The target was the SecY-interacting protein from Gammaproteobacteria.

Target sequence: MATALIPQQLSNLVEPLFQRYTKPVFKTARDDWRSPCEITTDDQFSYWRPIVQSPRMSFEDFEAAIELPLHPDLKTFYGSFWSGAIPGFFQDRAISLIQIWNPDDFERLISNLIGHYLSQKSVAPPRLTWFIATFEDGGEDIISLDNRSGEIVCETPGRHQHQVLAASLTDFLTMFTVDPLKLCPIELLNDD

Starting minibinder sequence: SLLERLRRKPFGQDLDEEFFEALLEEIEEMARNGDDTPEVREMIAVARRVIPILRRLAAEKNQ

The two are predicted to dock like this:
């Protein structure tokens, strides 16, 4: 089982870019949500880098509510870091990995996982998948983790058809690369 | 319907206790209208277990 490698793989997505920049960070539009991963903010932007959750957020209440264990890769994927969404590429398609901004966002994740579970039970035959990434092209397809197999699939929500993209989250992340154009040097953040 | 809303957008929504109370009512109406299947009964059970969890989490956050 490769679940133990997922936190290291998430960390490794950005580390090769550090050689190109002095202290690179992501820069995204600022809202009222704050995160432990923020290095600094200004009136317009938040500047952040993924930071390890310590302690890790628990999925036990959700698992008890649906009476099913979540695939361990999903719990590691969402339970390892505080982070904004990570933009990058899979097979030359622009995608964004969903991540969890702060503890309030974890609550939002749980409510959306519940809603997704209920919507999937309303369509037969049941297949239980969990969203993990979006495509940047504005289409309806999403990238999900299959709870039973651990496969990574491309699917349209509410439809039975799907395409297997990778045998596991580990394999999927091996093929994912961060978009280097979304990083900036941290020195620019300290100009007064 | 609320189930249709969930199918169209599976993430990124602000779904609170009131939403799931309304969803539970919708699912219970499905059961009353002849869709009382094992799947619908499970959905009712899940929704009932989740609502107090979300209520507790919201109360803890607002302290």
């Amino acid at each position: 089982m490769a679940t133990a490698l997922i936190p290291q793989q998430l960390s490794n997505l950005v580390e090769p870019l550090f050689q190109r920049y002095t202290k690179p960070v992501f820069k995204t539009a600022r809202d009222d949500w704050r995160s432990p991963c923020e290095i600094t903010t200004d009136d317009q932007f938040s500047y952040w880098r993924p930071i390890v959750q310590s302690p890790r957020m628990s999925f036990e209440d959700f698992e008890a509510a649906i009476e099913l264990p979540l695939h361990p890769d999903l719990k590691t994927f969402y339970g390892s870091f505080w982070s904004g969404a990570i933009p990058g590429f899979f097979q030359d398609r622009a995608i964004s990995l969903i991540q969890i901004w702060n503890p309030d966002d974890f609550e939002r994740l749980i409510s959306n996982l519940i809603g997704h579970y209920l919507s999937q039970k309303s369509v037969a035959p049941p297949r239980l998948t969990w969203f993990i990434a979006t495509f940047e092209d504005g289409g309806e397809d999403i990238i999900s983790l299959d709870n039973r197999s651990g496969e990574i699939v491309c699917e349209t929500p509410g439809r039975h058809q799907h395409q297997v993209l990778a045998a596991s989250l580990t394999d999927f992340l091996t093929m994912f690369t961060v978009d280097p154009l979304k990083l900036c040097p941290i020195e620019l953040l300290n100009d007064d | 319907s609320l189930l249709e809303r969930l199918r169209r957008k599976p993430f990124g929504q602000d779904l609170d206790e009131e939403f799931f109370e309304a969803l539970l009512e919708e699912i219970e109406e499905m059961a009353r209208n002849g869709d009382d299947t094992p799947e619908v009964r499970e959905m009712i059970a899940v929704a009932r277990r989740v609502i107090p969890i979300l209520r507790r989490l919201a109360a803890e956050k607002n302290q």

All structures and binding outcomes described here were computed, not measured.

The first round swapped L to F at position 15, in the binder's loop, where leucine lay against target S111 and N112 and made a backbone hydrogen bond to S111. By the model, the variant was less likely to bind than the starting design, which remained the reference, the best design so far. Phenylalanine kept both neighbours but lost the hydrogen bond, suggesting that its ring fitted awkwardly against the target helix.

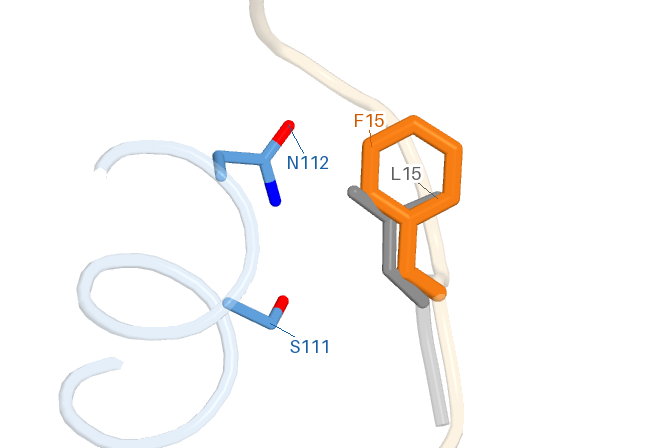
L to F at position 15 beside target S111 and N112, with the old side chain gray, the new one orange and target residues blue. Dashes in these pictures mark polar contacts in a single prediction; the text follows the consensus of the predictions, so the two can differ.

The second round swapped E to D at position 42, in the binder's third helix, where glutamate hydrogen-bonded to target Y117 and formed a salt bridge with target K121. The calculation favored this variant, and it became the reference. Aspartate kept both interactions and also rested against K121, while binder L3 gained contact with target L118. The shorter side chain probably held the same charge in a snugger arrangement.

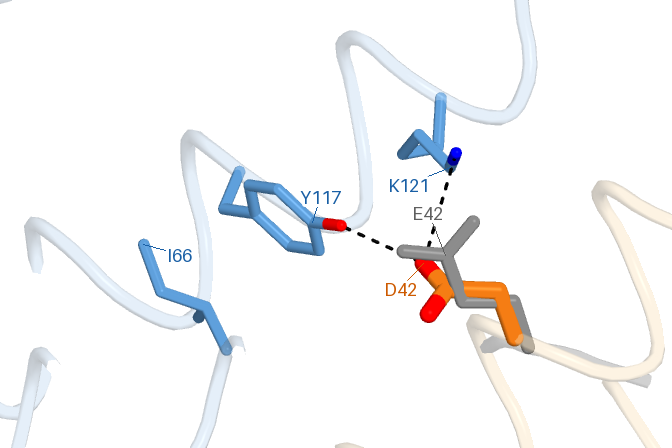
E to D at position 42, with target I66, Y117 and K121.

With D42 carried forward, the next swap was L to E at position 23, in the second helix, where leucine only grazed target L118. The model rated the result far less likely to bind. Glutamate found no lasting partner, and the first helix rearranged its contacts, losing those of binder L3 with target L118 and binder L6 with target G115. Leucine may have supported the binder's own packing in a way that a charged residue could not.

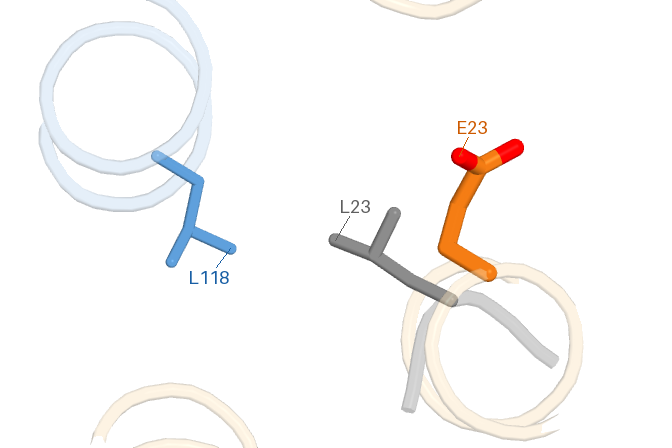
L to E at position 23, near target L118.

Round four swapped R to M at position 49, in the third helix. Arginine had lain against target A65 and E67, hydrogen-bonding to the backbone of the former and forming a salt bridge with the latter. This swap was strongly disfavored by the calculation. Methionine retained only the contact with A65, so a long side chain without charge or hydrogen-bond donors appeared insufficient.

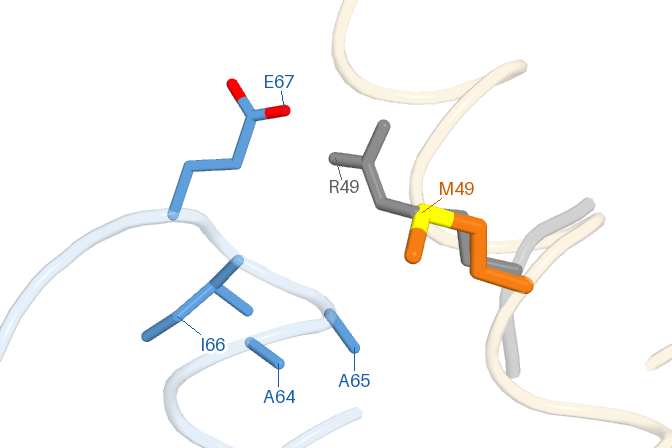
R to M at position 49, with target A64, A65, I66 and E67.

Round five swapped L to Y at position 15, where the reference leucine touched target S111 and N112. Binding became less likely, by the model. Tyrosine touched only N112, and binder L3 lost target L118. As with phenylalanine, an aromatic ring seemed a poor match for this spot.

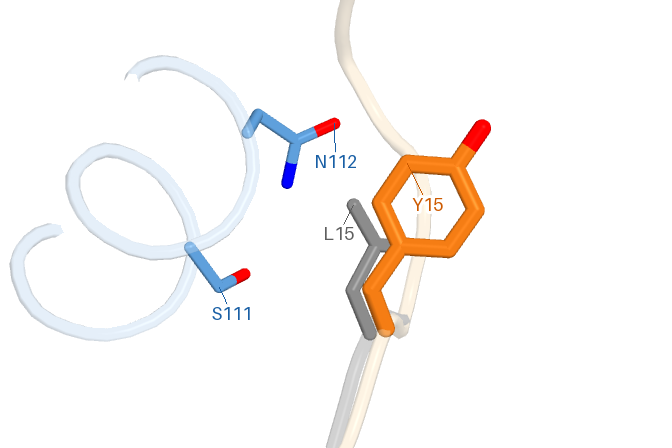
L to Y at position 15, beside target S111 and N112.

The sixth round swapped R to V at position 49, replacing the arginine that bonded to target A65 and E67. The calculation disfavored it by a wide margin. Valine, like methionine, merely rested on A65. That two differently shaped nonpolar residues fared alike pointed to arginine's polar interactions as the missing element.

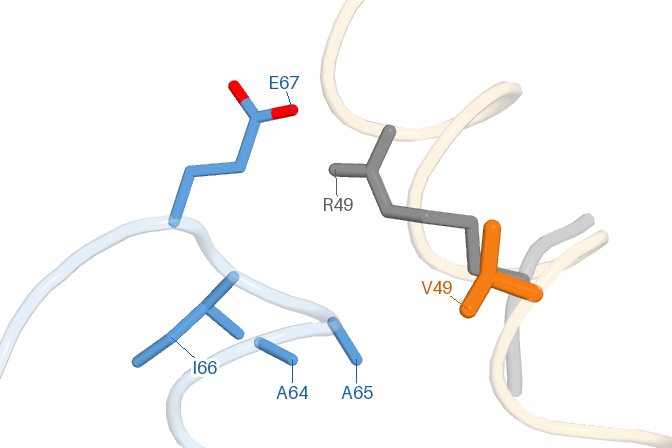
R to V at position 49, with target A64, A65, I66 and E67.

Round seven combined L to S at position 6, G to Q at position 12 and E to Q at position 39. The first-helix leucine had touched target G115, the loop glycine had made a backbone hydrogen bond to target N112, and the third-helix glutamate had brushed target K121. Together the swaps left the design far less likely to bind, by the model. The binder shifted: its S6 still touched G115 and its Q39 bonded to the backbone of K121, but its Q12 had no stable contact. Losing glycine's backbone freedom may have distorted the loop, although no swap was isolated.

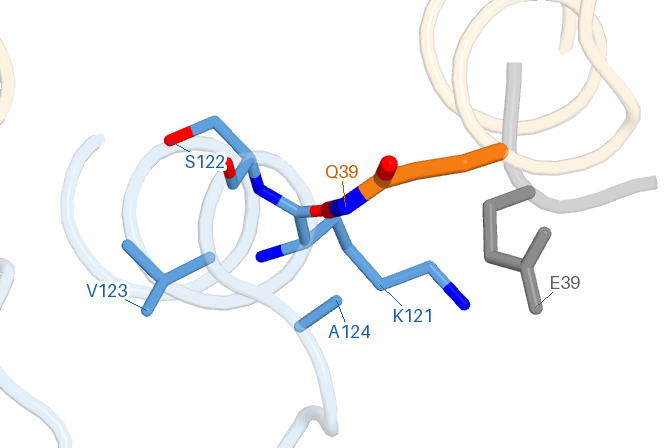
E to Q at position 39, with target K121, S122, V123 and A124.

Round eight joined F to V at position 11, L to F at position 15 and E to R at position 39. In the binder's loop, F11 had nestled against target I98, F131 and T134, and L15 against target S111 and N112; binder E39 had scarcely reached target K121. The combination was heavily disfavored by the calculation. Valine lost T134 and the new phenylalanine lost N112, although arginine bonded to the target backbone at K121 and S122. Since the position 15 swap alone had cost less in the starting design, poorer filling of the hydrophobic patch or a positive charge beside K121 may have added to the penalty.

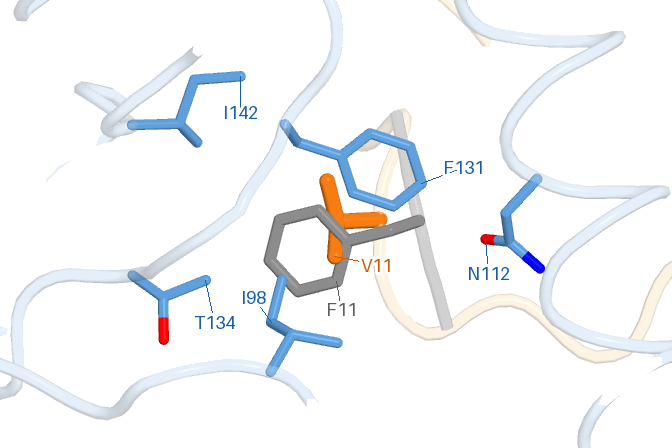
F to V at position 11, with target I98, N112, F131, T134 and I142.

The ninth round swapped L to Q at position 15, again replacing the leucine against target S111 and N112. The model judged this design less likely to bind. Glutamine made a backbone hydrogen bond to S111 and a hydrogen bond to N112, but these apparently did not repay the loss of leucine's packing. Taken with the aromatic variants, this suggested a preference for a medium-sized aliphatic side chain.

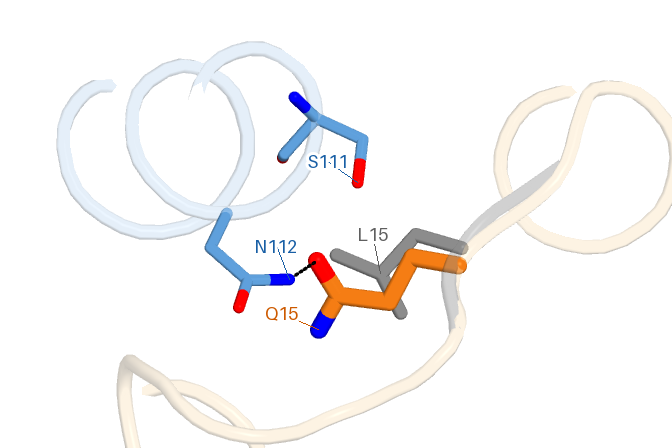
L to Q at position 15, beside target S111 and N112.

Round ten swapped R to Q at position 7, in the first helix, where arginine touched target V123 and G158. The variant was about as likely to bind, by the model, and the reference was retained. Glutamine kept only G158, implying that neither the charge nor the V123 contact contributed much.

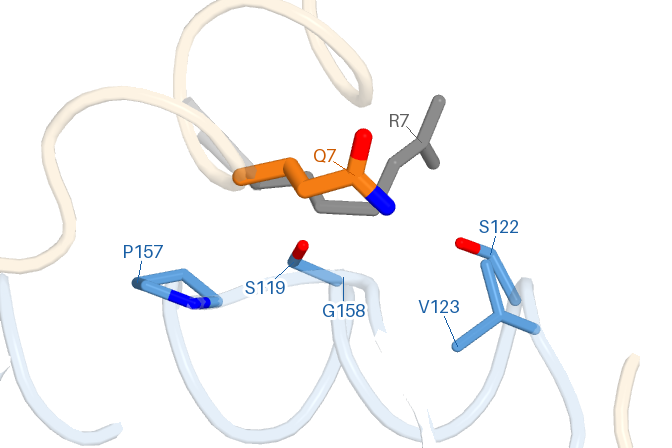
R to Q at position 7, with target S119, S122, V123, P157 and G158.

Round eleven altered the third helix with D to N at position 42, M to F at position 43 and R to A at position 56. Aspartate had bonded to target Y117 and K121, methionine had lain across target L118, K121 and S122, and arginine had paired with target D61. The calculation strongly disfavored the set. Asparagine hardly reached K121, phenylalanine kept only L118, and alanine had no persistent partner. Lost salt bridges and reduced packing were both plausible causes, but their shares could not be separated.

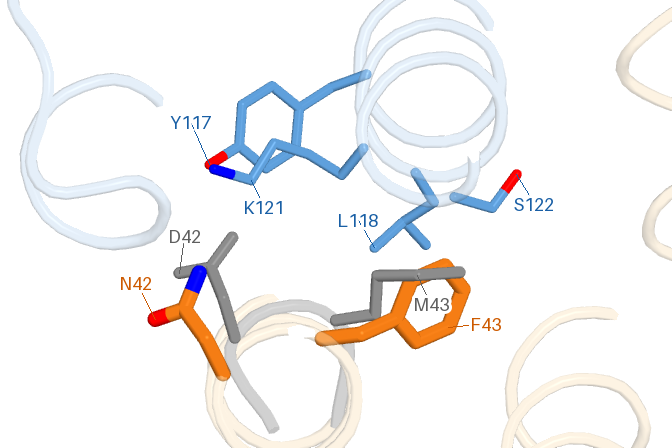
M to F at position 43 and D to N at position 42, with target Y117, L118, K121 and S122.

The twelfth round swapped D to P at position 42, replacing the partner of target Y117 and K121. By the model, binding was far less likely. Proline made neither the hydrogen bond nor the salt bridge and only skimmed K121. Lacking a backbone amide hydrogen, it may also have disturbed the helix.

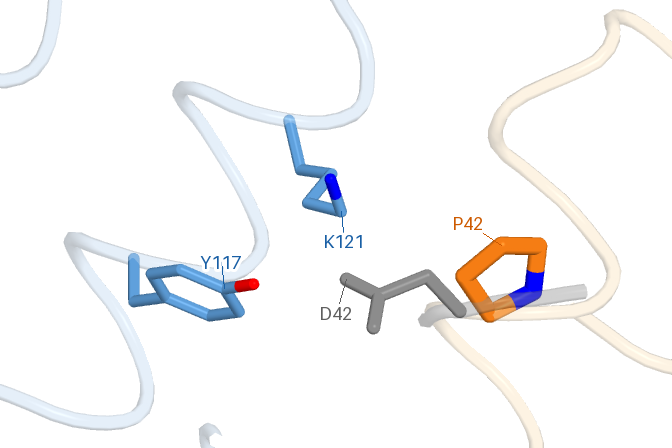
D to P at position 42, with target Y117 and K121.

Round thirteen combined Q to L at position 13, E to D at position 39 and V to Y at position 50. The loop glutamine had made a backbone hydrogen bond to target N112, glutamate had grazed target K121, and the third-helix valine had touched target I114. This design was favored by the calculation and became the reference, carrying all three swaps forward. Leucine preserved the backbone bond, and aspartate gained a salt bridge with K121. Tyrosine spread across target A65, I110, S111 and I114, hydrogen-bonding to both the side chain and backbone of S111. Fuller packing and the added charge pair could each have helped, but no swap was tested alone.

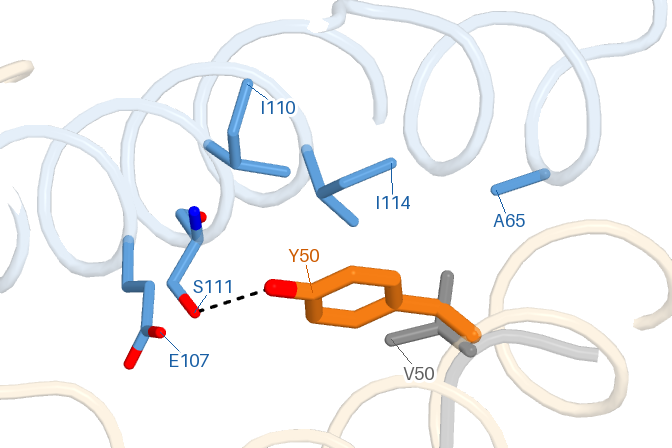
V to Y at position 50, with target A65, E107, I110, S111 and I114.

Round fourteen swapped L to S at position 3, in the first helix, where leucine leaned on target L118. The variant was much less likely to bind, by the model. The binder adopted a different pose, with serine hydrogen-bonded to target E107. The nonpolar leucine had probably helped hold the first helix in place.

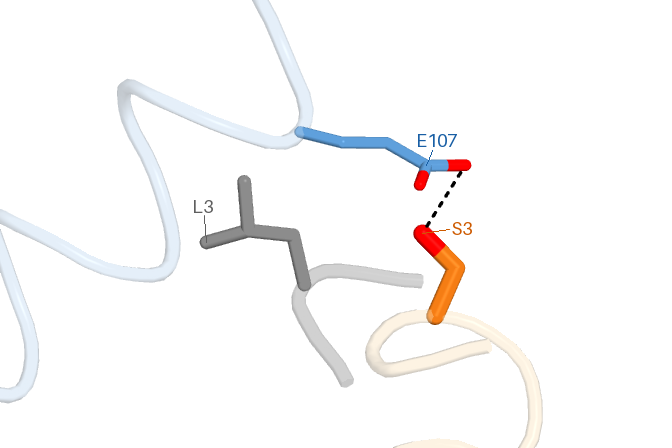
L to S at position 3, with target E107 and the old binder laid onto the new pose.

Round fifteen brought together F to D at position 11, D to E at position 39 and K to R at position 61. Phenylalanine had covered target I98, F131 and T134, aspartate had paired with target K121, and lysine, late in the third helix, had formed salt bridges with target D104 and E107. The calculation sharply disfavored the variant. It could not be placed reliably on the target, so no contacts explained the result. Putting a charge against a hydrophobic patch was a plausible cause, though the other swaps could have contributed.

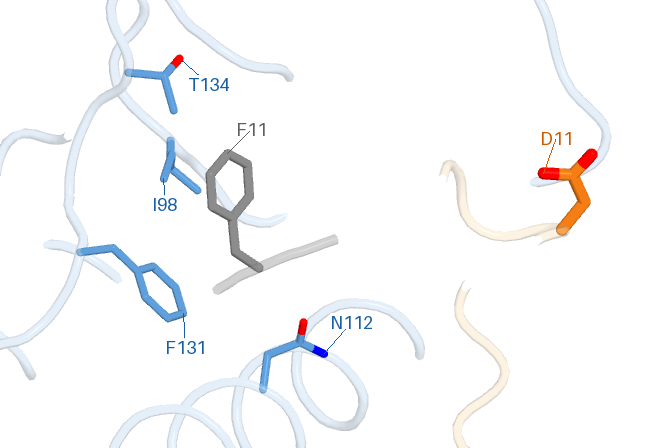
F to D at position 11, with target I98, N112, F131 and T134 and the variant laid onto the earlier design's pose.

The best design was therefore that of round thirteen, which differed from the start in carrying L13, D39, D42 and Y50. By the model, it was far more likely to bind than the starting design, and its interface was predicted with confidence.

Final sequence: SLLERLRRKPFGLDLDEEFFEALLEEIEEMARNGDDTPDVRDMIAVARRYIPILRRLAAEKNQ

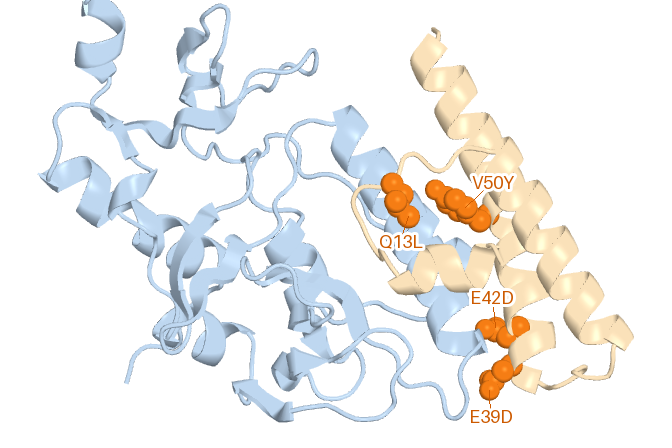
The whole final complex, with the target pale blue, the binder pale orange and side chains that differ from the start as orange spheres.

Overall, the predictions favored a binder that covered the target helix around I114 and L118 with nonpolar residues, including binder L3, F20, M43 and V46, and flanked them with complementary charges. On the binder's third helix, they favored a short acid at position 42 for target Y117 and K121, and arginine at 49 for target A65 and E67. Aspartate at 39 and tyrosine at 50 were favored as part of a set with leucine at 13. In the loop, leucine was preferred at 15, while the case for phenylalanine at 11 and glycine at 12 rested on combined swaps. Position 7 tolerated glutamine. The predictions argued against aromatic residues or glutamine at 15, nonpolar replacements at 49, proline at 42, and polar replacements for the leucines at 3 and 23, even though those leucines touched little of the target.